Mutating a minibinder against a Sutcliffiella helix-turn-helix regulator

The target is a helix-turn-helix transcriptional regulator from Sutcliffiella, or possibly one domain of it.

Target sequence: MPIKGFTCNLRLMFAEEKMKSPNFTQGKFAKRIGLSTTALSALVTERSLPSFEVAYSIAKELNRPIERIWVKFDDRVEVKESDRV

Starting binder: MASTITDIFEKLINAFNALGSDKGVKAVQEFKESFKENGTLGDFDFNDLAAAAIKALKKLGDDEAEEIREKLNEAFWELFAEINKAYRKKKKKK

The predicted pose of the binder on its target:
């Protein structure tokens, strides 16, 4: 169940990072931004929502806008995401 | 009890004022005016706003910063929810 109605796209984004660099792991990513692997796993599995500071650190490291990583669940229908180019 | 977008902007302005961040205050004020005029959030860069808040928080001691950080965190996530609504209603393709 999404926290505050947000879903998290980190699983997809980490898969994209691993395609670019086979040595990428979620654990190495956590280390780079100073987050425990347990804390990052909780974000990826949607068990917690980060502080804005942690969200910024993740977004900056991924070079993605925060609002593309945590997307508000639409209580009407579905969430649609337009790709960037 | 849901906050209106105007209430969210006021929370952010008050928090940036407490931080002593003129840059943050101006950014939120410009965003607020764009929303009033156009009914959209426009090209507001939330990463830049978050960065400004983080930079200003580093100037404070941990105890003083913690209270402001909690208010900022609440306001940021409320704003992210509002911007996601705008993205889902009508979005540019590509």
């Amino acid at each position: 169940m999404p926290i505050k109605g947000f879903t998290c796209n980190l699983r997809l984004m980490f898969a994209e990072e691993k395609m670019k660099s086979p040595n990428f792991t979620q654990g190495k990513f956590a280390k780079r931004i100073g987050l425990s692997t347990t804390a990052l796993s909780a974000l990826v599995t949607e068990r917690s929502l980060p502080s804005f500071e942690v969200a910024y650190s993740i977004a900056k490291e991924l070079n993605r806008p925060i609002e593309r990583i945590w997307v508000k669940f639409d209580d009407r229908v579905e969430v649609k995401e337009s790709d960037r180019v | 009890m849901a906050s209106t977008i105007t209430d969210i902007f006021e929370k952010l302005i008050n928090a940036f004022n407490a931080l002593g961040s003129d840059k943050g205050v101006k950014a939120v004020q410009e965003f607020k005016e764009s929303f009033k005029e156009n009914g959209t959030l426009g090209d507001f860069d939330f990463n830049d706003l978050a960065a400004a808040a983080i930079k200003a928080l580093k100037k404070l001691g941990d105890d003083e910063a913690e209270e402001i950080r909690e208010k900022l965190n609440e306001a940021f996530w409320e704003l992210f929810a509002e911007i996601n609504k705008a993205y889902r209603k009508k979005k540019k393709k590509k």

Nothing here is measured in the lab: every structure and every outcome is a computed prediction.

The first step puts N47L and N73M into the starting binder, our initial template. Asn47, on helix 3, lies against target Tyr56 and hydrogen-bonds to the backbone of Arg64 and Ile66; Asn73, on helix 4, bonds to the backbone of target Phe52. The variant looks, in prediction, like a far worse binder than the template. No reliable complex emerges, perhaps because neither hydrophobic side chain can make those bonds.

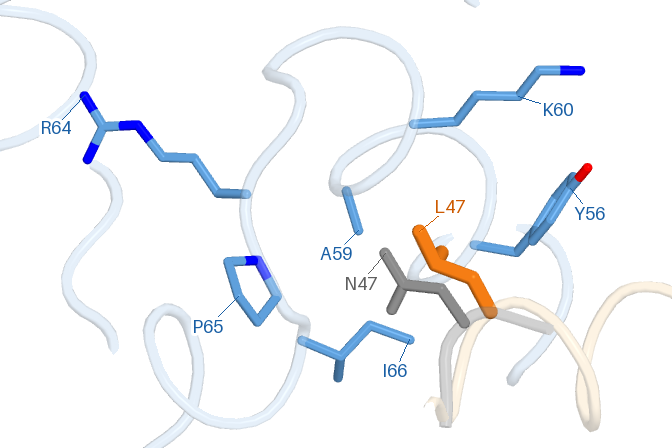
N47L near target Tyr56, Arg64 and Ile66, with the old side chain gray, the new one orange and target residues blue. Only one of the repeated predictions is pictured each time, with dashes for its possible hydrogen bonds; the discussion ignores those that don't recur across predictions.

Next come A50R, A51M and L72F. Both alanines face target Tyr56, and Leu72 touches target Phe52. Predicted binding worsens sharply, and the binder has no convincing placement. Larger side chains may crowd these aromatic rings, though the culprit is not isolated.

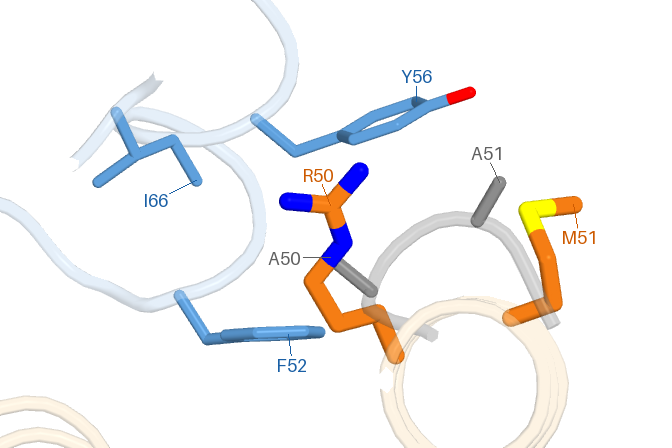
A50R and A51M with target Phe52, Tyr56 and Ile66.

Consider A50L, again opposite target Tyr56, with K94R at the free C terminus. Predicted affinity is neither raised nor lowered. Leu50 adds contacts with target Phe52 and Ile66, but binder Asn47 loses its bond to target Arg64, so gains and losses may cancel. The template stays.

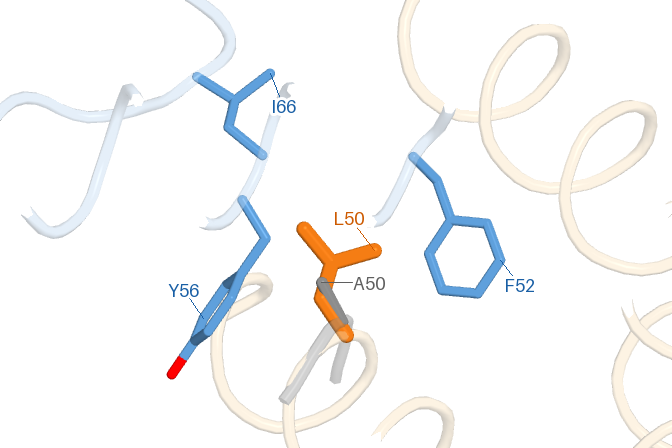
A50L with target Phe52, Tyr56 and Ile66.

A50S changes the same alanine, while F76R replaces a ring resting on target Phe52. Given these, the model expects greatly diminished binding. It finds no dependable pose; putting a hydroxyl and a charge into a hydrophobic patch is the likely cost.

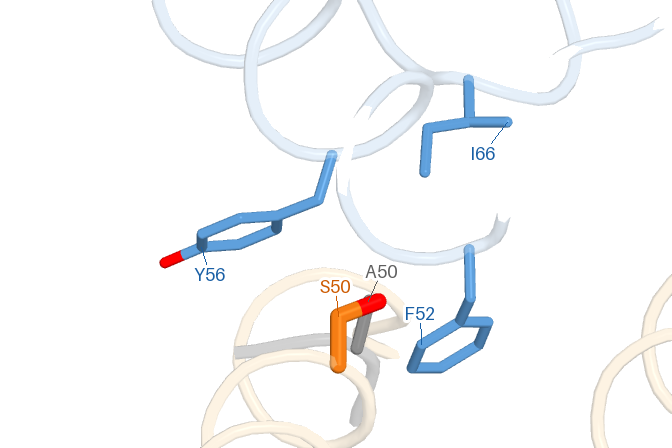
A50S with target Phe52, Tyr56 and Ile66.

F80L alters a helix 4 residue lying against target Phe6 and Ile66. This variant looks like a better binder in the model and becomes the template. Leu80 keeps target Phe6 and trades Ile66 for Glu67, while binder Asn47 now packs against that isoleucine. The smaller side chain probably lets the surfaces settle together.

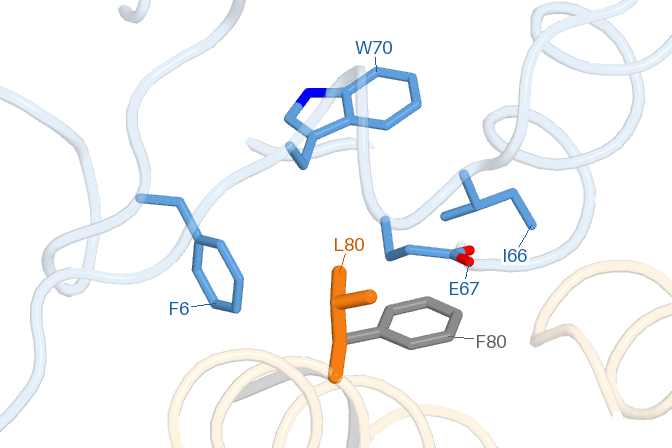
F80L among target Phe6, Ile66, Glu67 and Trp70.

The following step combines F31Y, A51K and N84Q. Phe31 is off the interface, Ala51 touches target Tyr56, and Asn84 only grazes target Glu67, Val71 and Lys72. Computed binding improves, and all three are carried forward. Lys51 stays on the tyrosine, while Gln84 hydrogen-bonds to the backbone of target Glu67, Trp70 and Lys72. Glutamine's extra reach toward this strand is a plausible explanation, though it is not tested alone.

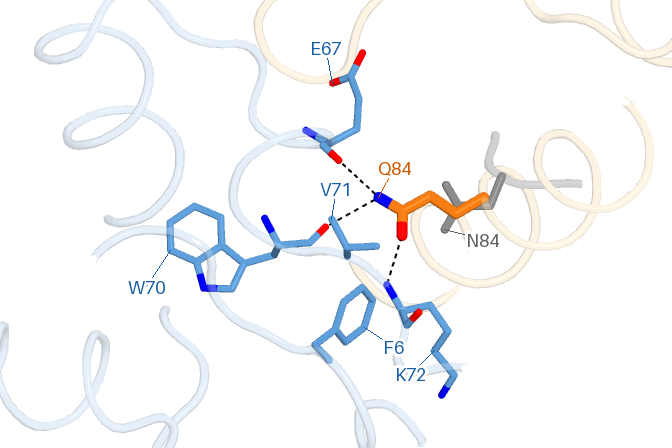
N84Q beside target Glu67, Trp70, Val71 and Lys72.

Now take L72G, which removes a side chain touching target Phe52. Relative to the template, predicted affinity is lowered. Glycine hardly reaches the ring, and losing the leucine may also loosen helix 4 here.

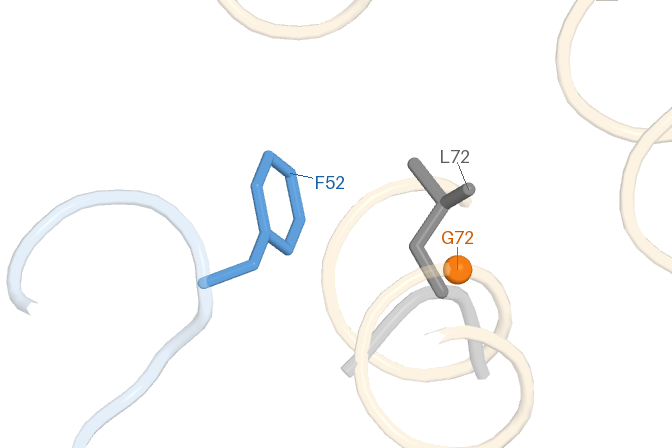
L72G opposite target Phe52.

N47F, A81I and K92V follow. Asn47 holds the target backbone at Arg64 and Ile66, Ala81 faces target Phe6 and Lys72, and Lys92 brushes target Arg84. Given these, the model expects diminished binding. Phe47 lies on target Tyr56, Ala59 and Lys60 without the backbone bonds, and Ile81 puts more bulk against the same neighbors. Either could be responsible.

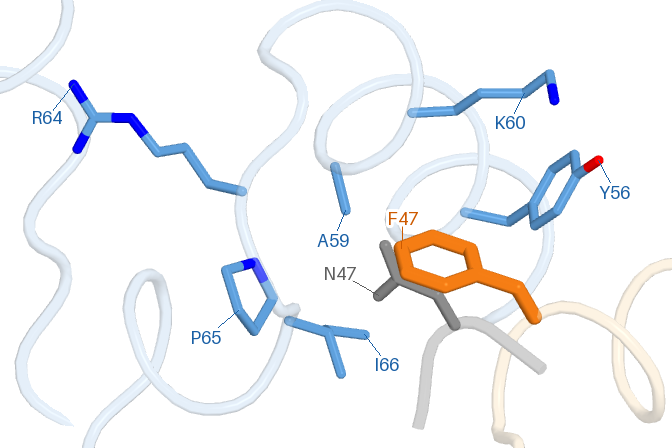
N47F with target Tyr56, Ala59, Lys60, Arg64 and Ile66.

M1P changes the free N terminus, and A81G removes the methyl facing target Phe6 and Lys72. The variant is predicted to be a better binder and takes over as template. Pro1 makes no lasting contact and Gly81 scarcely any. My guess is that helix 4 passes so close to the target here that having no side chain helps.

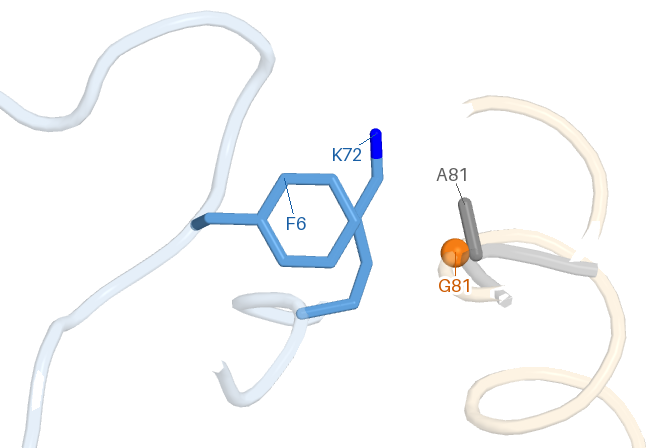
A81G facing target Phe6 and Lys72.

E10K and K71E reverse charges on helices 1 and 4, neither in steady contact with the target. Modelled binding holds. The new residues also stay clear of the interface, and the template is unchanged.

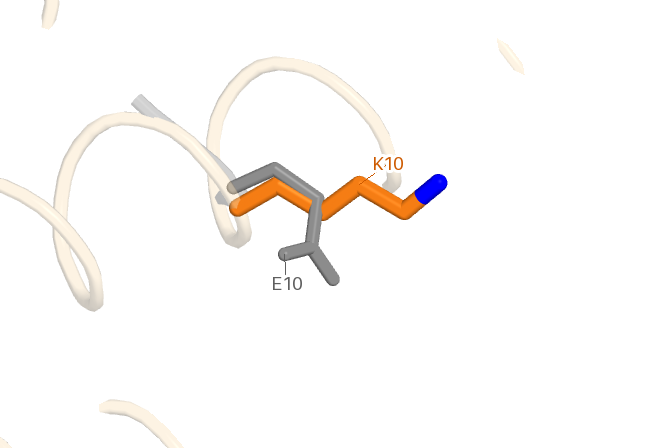
E10K, with no target residue near enough to draw.

Consider G81V, at the glycine skimming target Phe6 and Lys72. Predicted affinity falls steeply. Valine contacts both, but binder Lys85 comes off target Lys72 and binder Phe46 slips from target Glu67 to Ile66. The branched side chain seems to act as a wedge, so added contact need not mean a better fit.

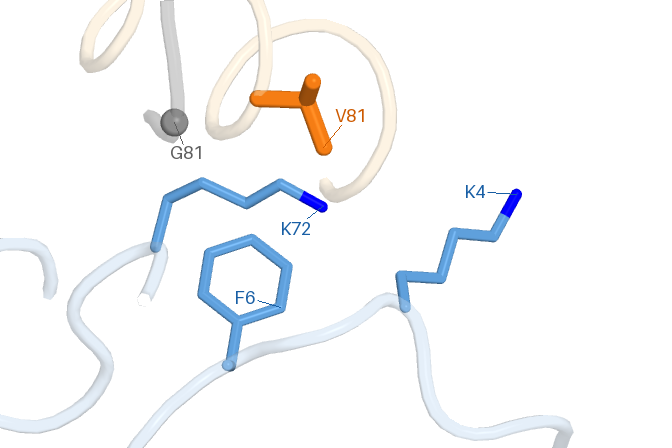
G81V with target Lys4, Phe6 and Lys72.

The next step makes F76Y, W77I, Q84G and K85Q. Phe76 touches target Phe52 and Ile66. Trp77 nestles among target Phe6, Leu49, Pro50, Ala55 and Trp70, bonding to the Pro50 backbone. Gln84 bonds to the target strand, and Lys85 leans on target Lys72. The model expects much weaker binding. Ile77 retains only target Phe6, Gly84 loses the strand and Tyr76 loses target Ile66, while Gln85 keeps its contact. Removing the indole and the Gln84 amide probably costs most.

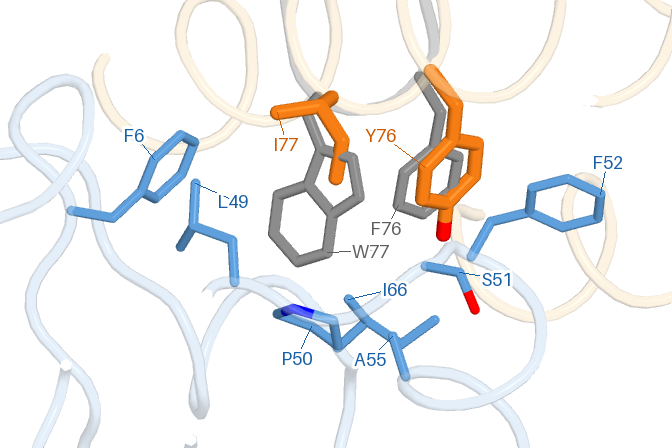
W77I and F76Y with target Phe6, Leu49, Pro50, Phe52, Ala55 and Ile66.

A53I enlarges a residue on target Phe52, and Q84Y replaces the amide bonded to the backbone of target Trp70 and Lys72. The variant looks like a worse binder in prediction. Ile53 keeps its partner, but Tyr84 lies on target Val71 and Lys72 without hydrogen bonds, and binder Arg88 loses its own bond to that lysine's backbone. Packing may be a poor substitute at this strand.

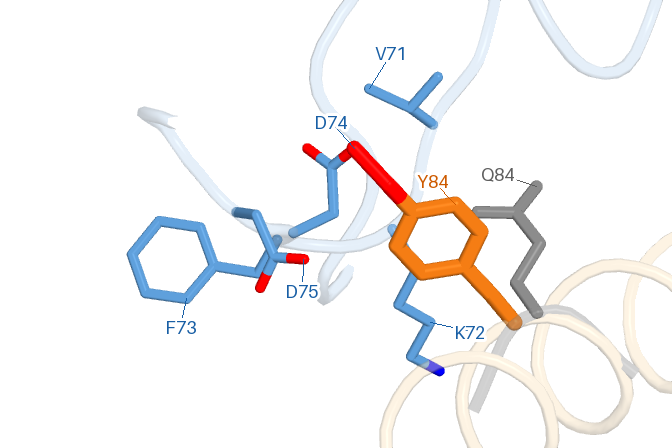
Q84Y near target Val71, Lys72 and Asp74, with the old binder superposed on the new pose.

A53R, L57I and L72M all change residues touching target Phe52. Predicted binding worsens. Met72 stays on the ring, but Ile57 loses contact and Arg53 instead forms a salt bridge with target Glu53. That ion pair apparently does not repay the lost cover on the ring, and binder Asn47 also gives up its bond to target Arg64.

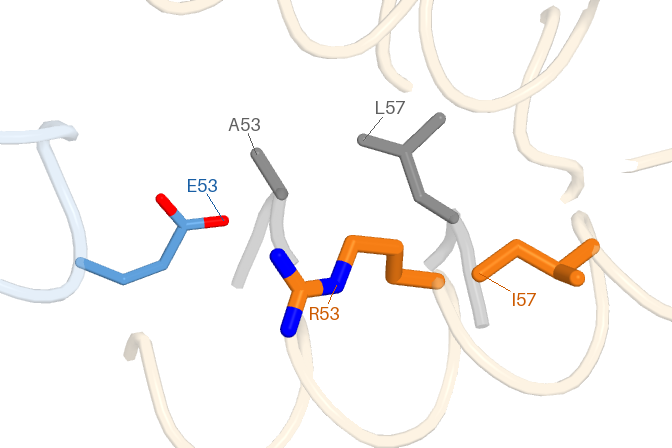
A53R and L57I near target Glu53, with the old binder superposed on the new pose.

Consider F46L, L80A, Q84H and K92P together. Phe46 touches target Glu67, Leu80 touches target Phe6 and Glu67, Gln84 bonds to the strand, and Lys92 is free. Computed affinity is about unchanged, so the template stands. Ala80 keeps only target Phe6, but Leu46 gains target Ile66, and both Leu46 and His84 hydrogen-bond to target Glu67. These contacts may offset the bonds lost along the strand.

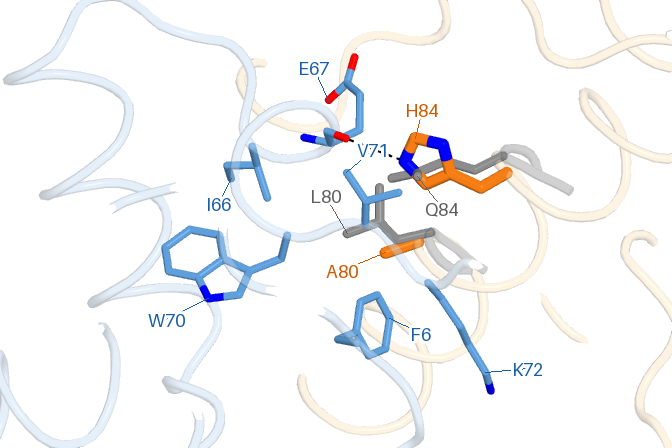
Q84H and L80A with target Phe6, Ile66, Glu67, Trp70 and Val71.

K93A trims a lysine near the end of helix 4 with no stable target contact. The model expects unaltered binding. The alanine touches nothing on the target either, and is not kept.

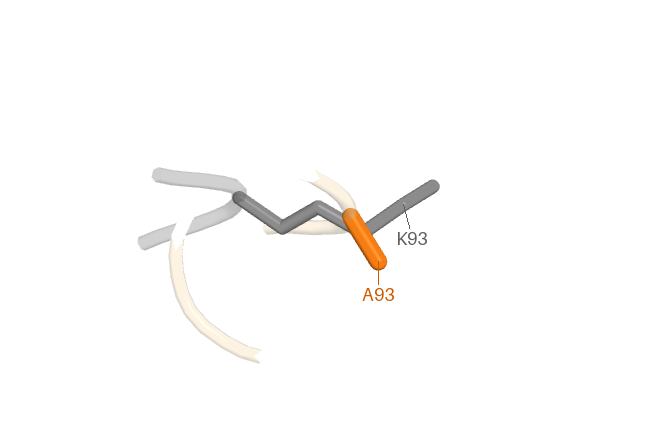
K93A, with no target residue within drawing range.

N47Y, G81S, Q84H and K85R revisit the two backbone-binding amides, the glycine by target Phe6, and the lysine on target Lys72. This variant looks like a worse binder in the model. Ser81 gains a bond to target Lys72 and His84 bonds to the backbone of target Glu67 and Trp70, but Tyr47 makes no backbone bonds and Arg85 loses contact. Losing Asn47 and filling position 81 are again the likely suspects.

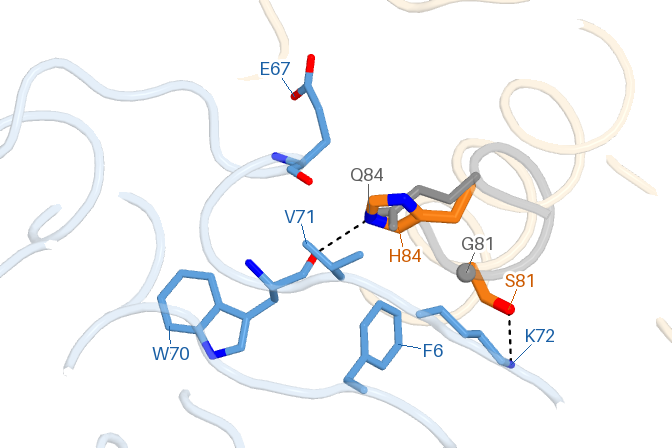
Q84H and G81S with target Phe6, Glu67, Trp70 and Lys72.

Q29K, G42K, L60K and A86E introduce charges at binder positions that have no steady target contact. Predicted binding improves, and this becomes the template. None of the new residues engages the target, and binder Leu72 actually comes off target Phe52, so the contacts do not explain the gain.

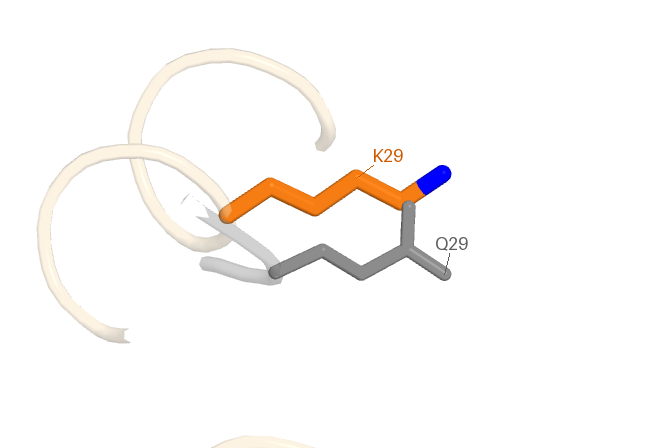
Q29K, with no target residue close enough to show.

Now consider I54R, W77I, L80W and K85Y. Ile54 spans target Phe52, Glu53 and Tyr56, Trp77 fills its pocket by target Pro50, Leu80 touches target Phe6 and Glu67, and Lys85 rests on target Lys72. Predicted affinity is greatly lowered. Arg54 bonds to target Ser57 but leaves Phe52, while Ile77 and Tyr85 make only glancing contacts. Trp80 reaches target Pro50 and Ala55 without bonding to the proline backbone, so it seems unable to stand in for Trp77.

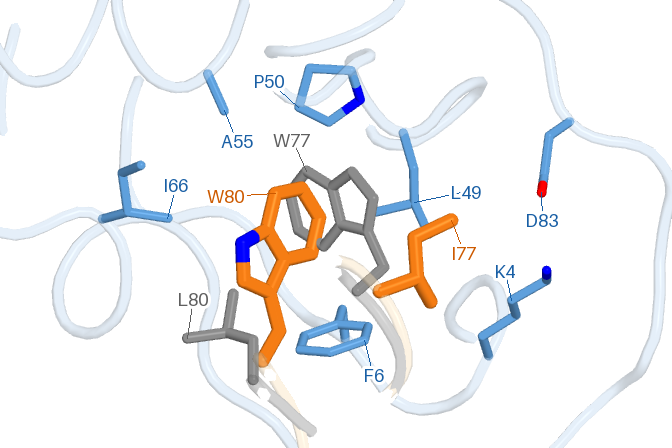
W77I and L80W with target Phe6, Leu49, Pro50, Ala55 and Ile66.

The best design therefore carries M1P, Q29K, F31Y, G42K, A51K, L60K, F80L, A81G, N84Q and A86E. It is predicted to bind far better than the start, with a confidently modelled interface.

Final binder: PASTITDIFEKLINAFNALGSDKGVKAVKEYKESFKENGTLKDFDFNDLAKAAIKALKKKGDDEAEEIREKLNEAFWELLGEIQKEYRKKKKKK

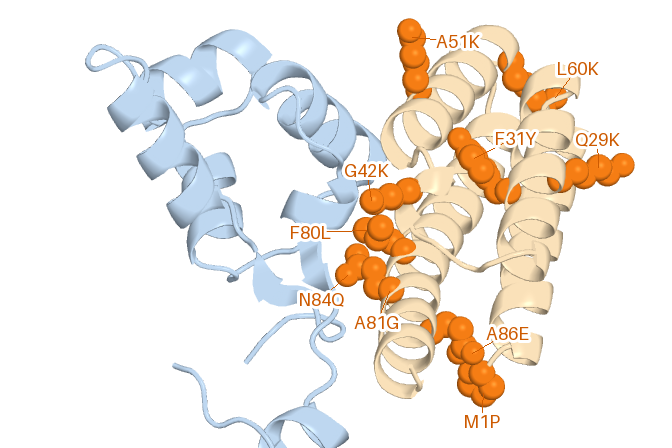
The final complex, with the target pale blue, the binder pale orange and the mutated side chains as orange spheres.

The predictions favor a binder that combines close hydrophobic packing with hydrogen bonds to the target's backbone, using helices 3 and 4. On the binder, Ala50, Ala53, Ile54, Leu57 and Phe76 cover the patch around target Phe52 and Tyr56, and Trp77 fills the pocket by target Phe6 and Pro50. Asn47 bonds to the target's 64–66 segment, Asn73 to the backbone of target Phe52, and Gln84 and Arg88 to the target strand at 70–72. Binder Arg69 pairs with target Glu53, and position 51 accepts lysine. Leucine is preferred to phenylalanine at binder position 80, and glycine fares best at 81.

The clearest things to avoid are bulk at binder position 81 and glycine at 72, each shown by a single mutation. Grouped mutations also argue against replacing Trp77, swapping the backbone-binding amides for hydrophobic or large aromatic residues, and putting arginine into the hydrophobic patch.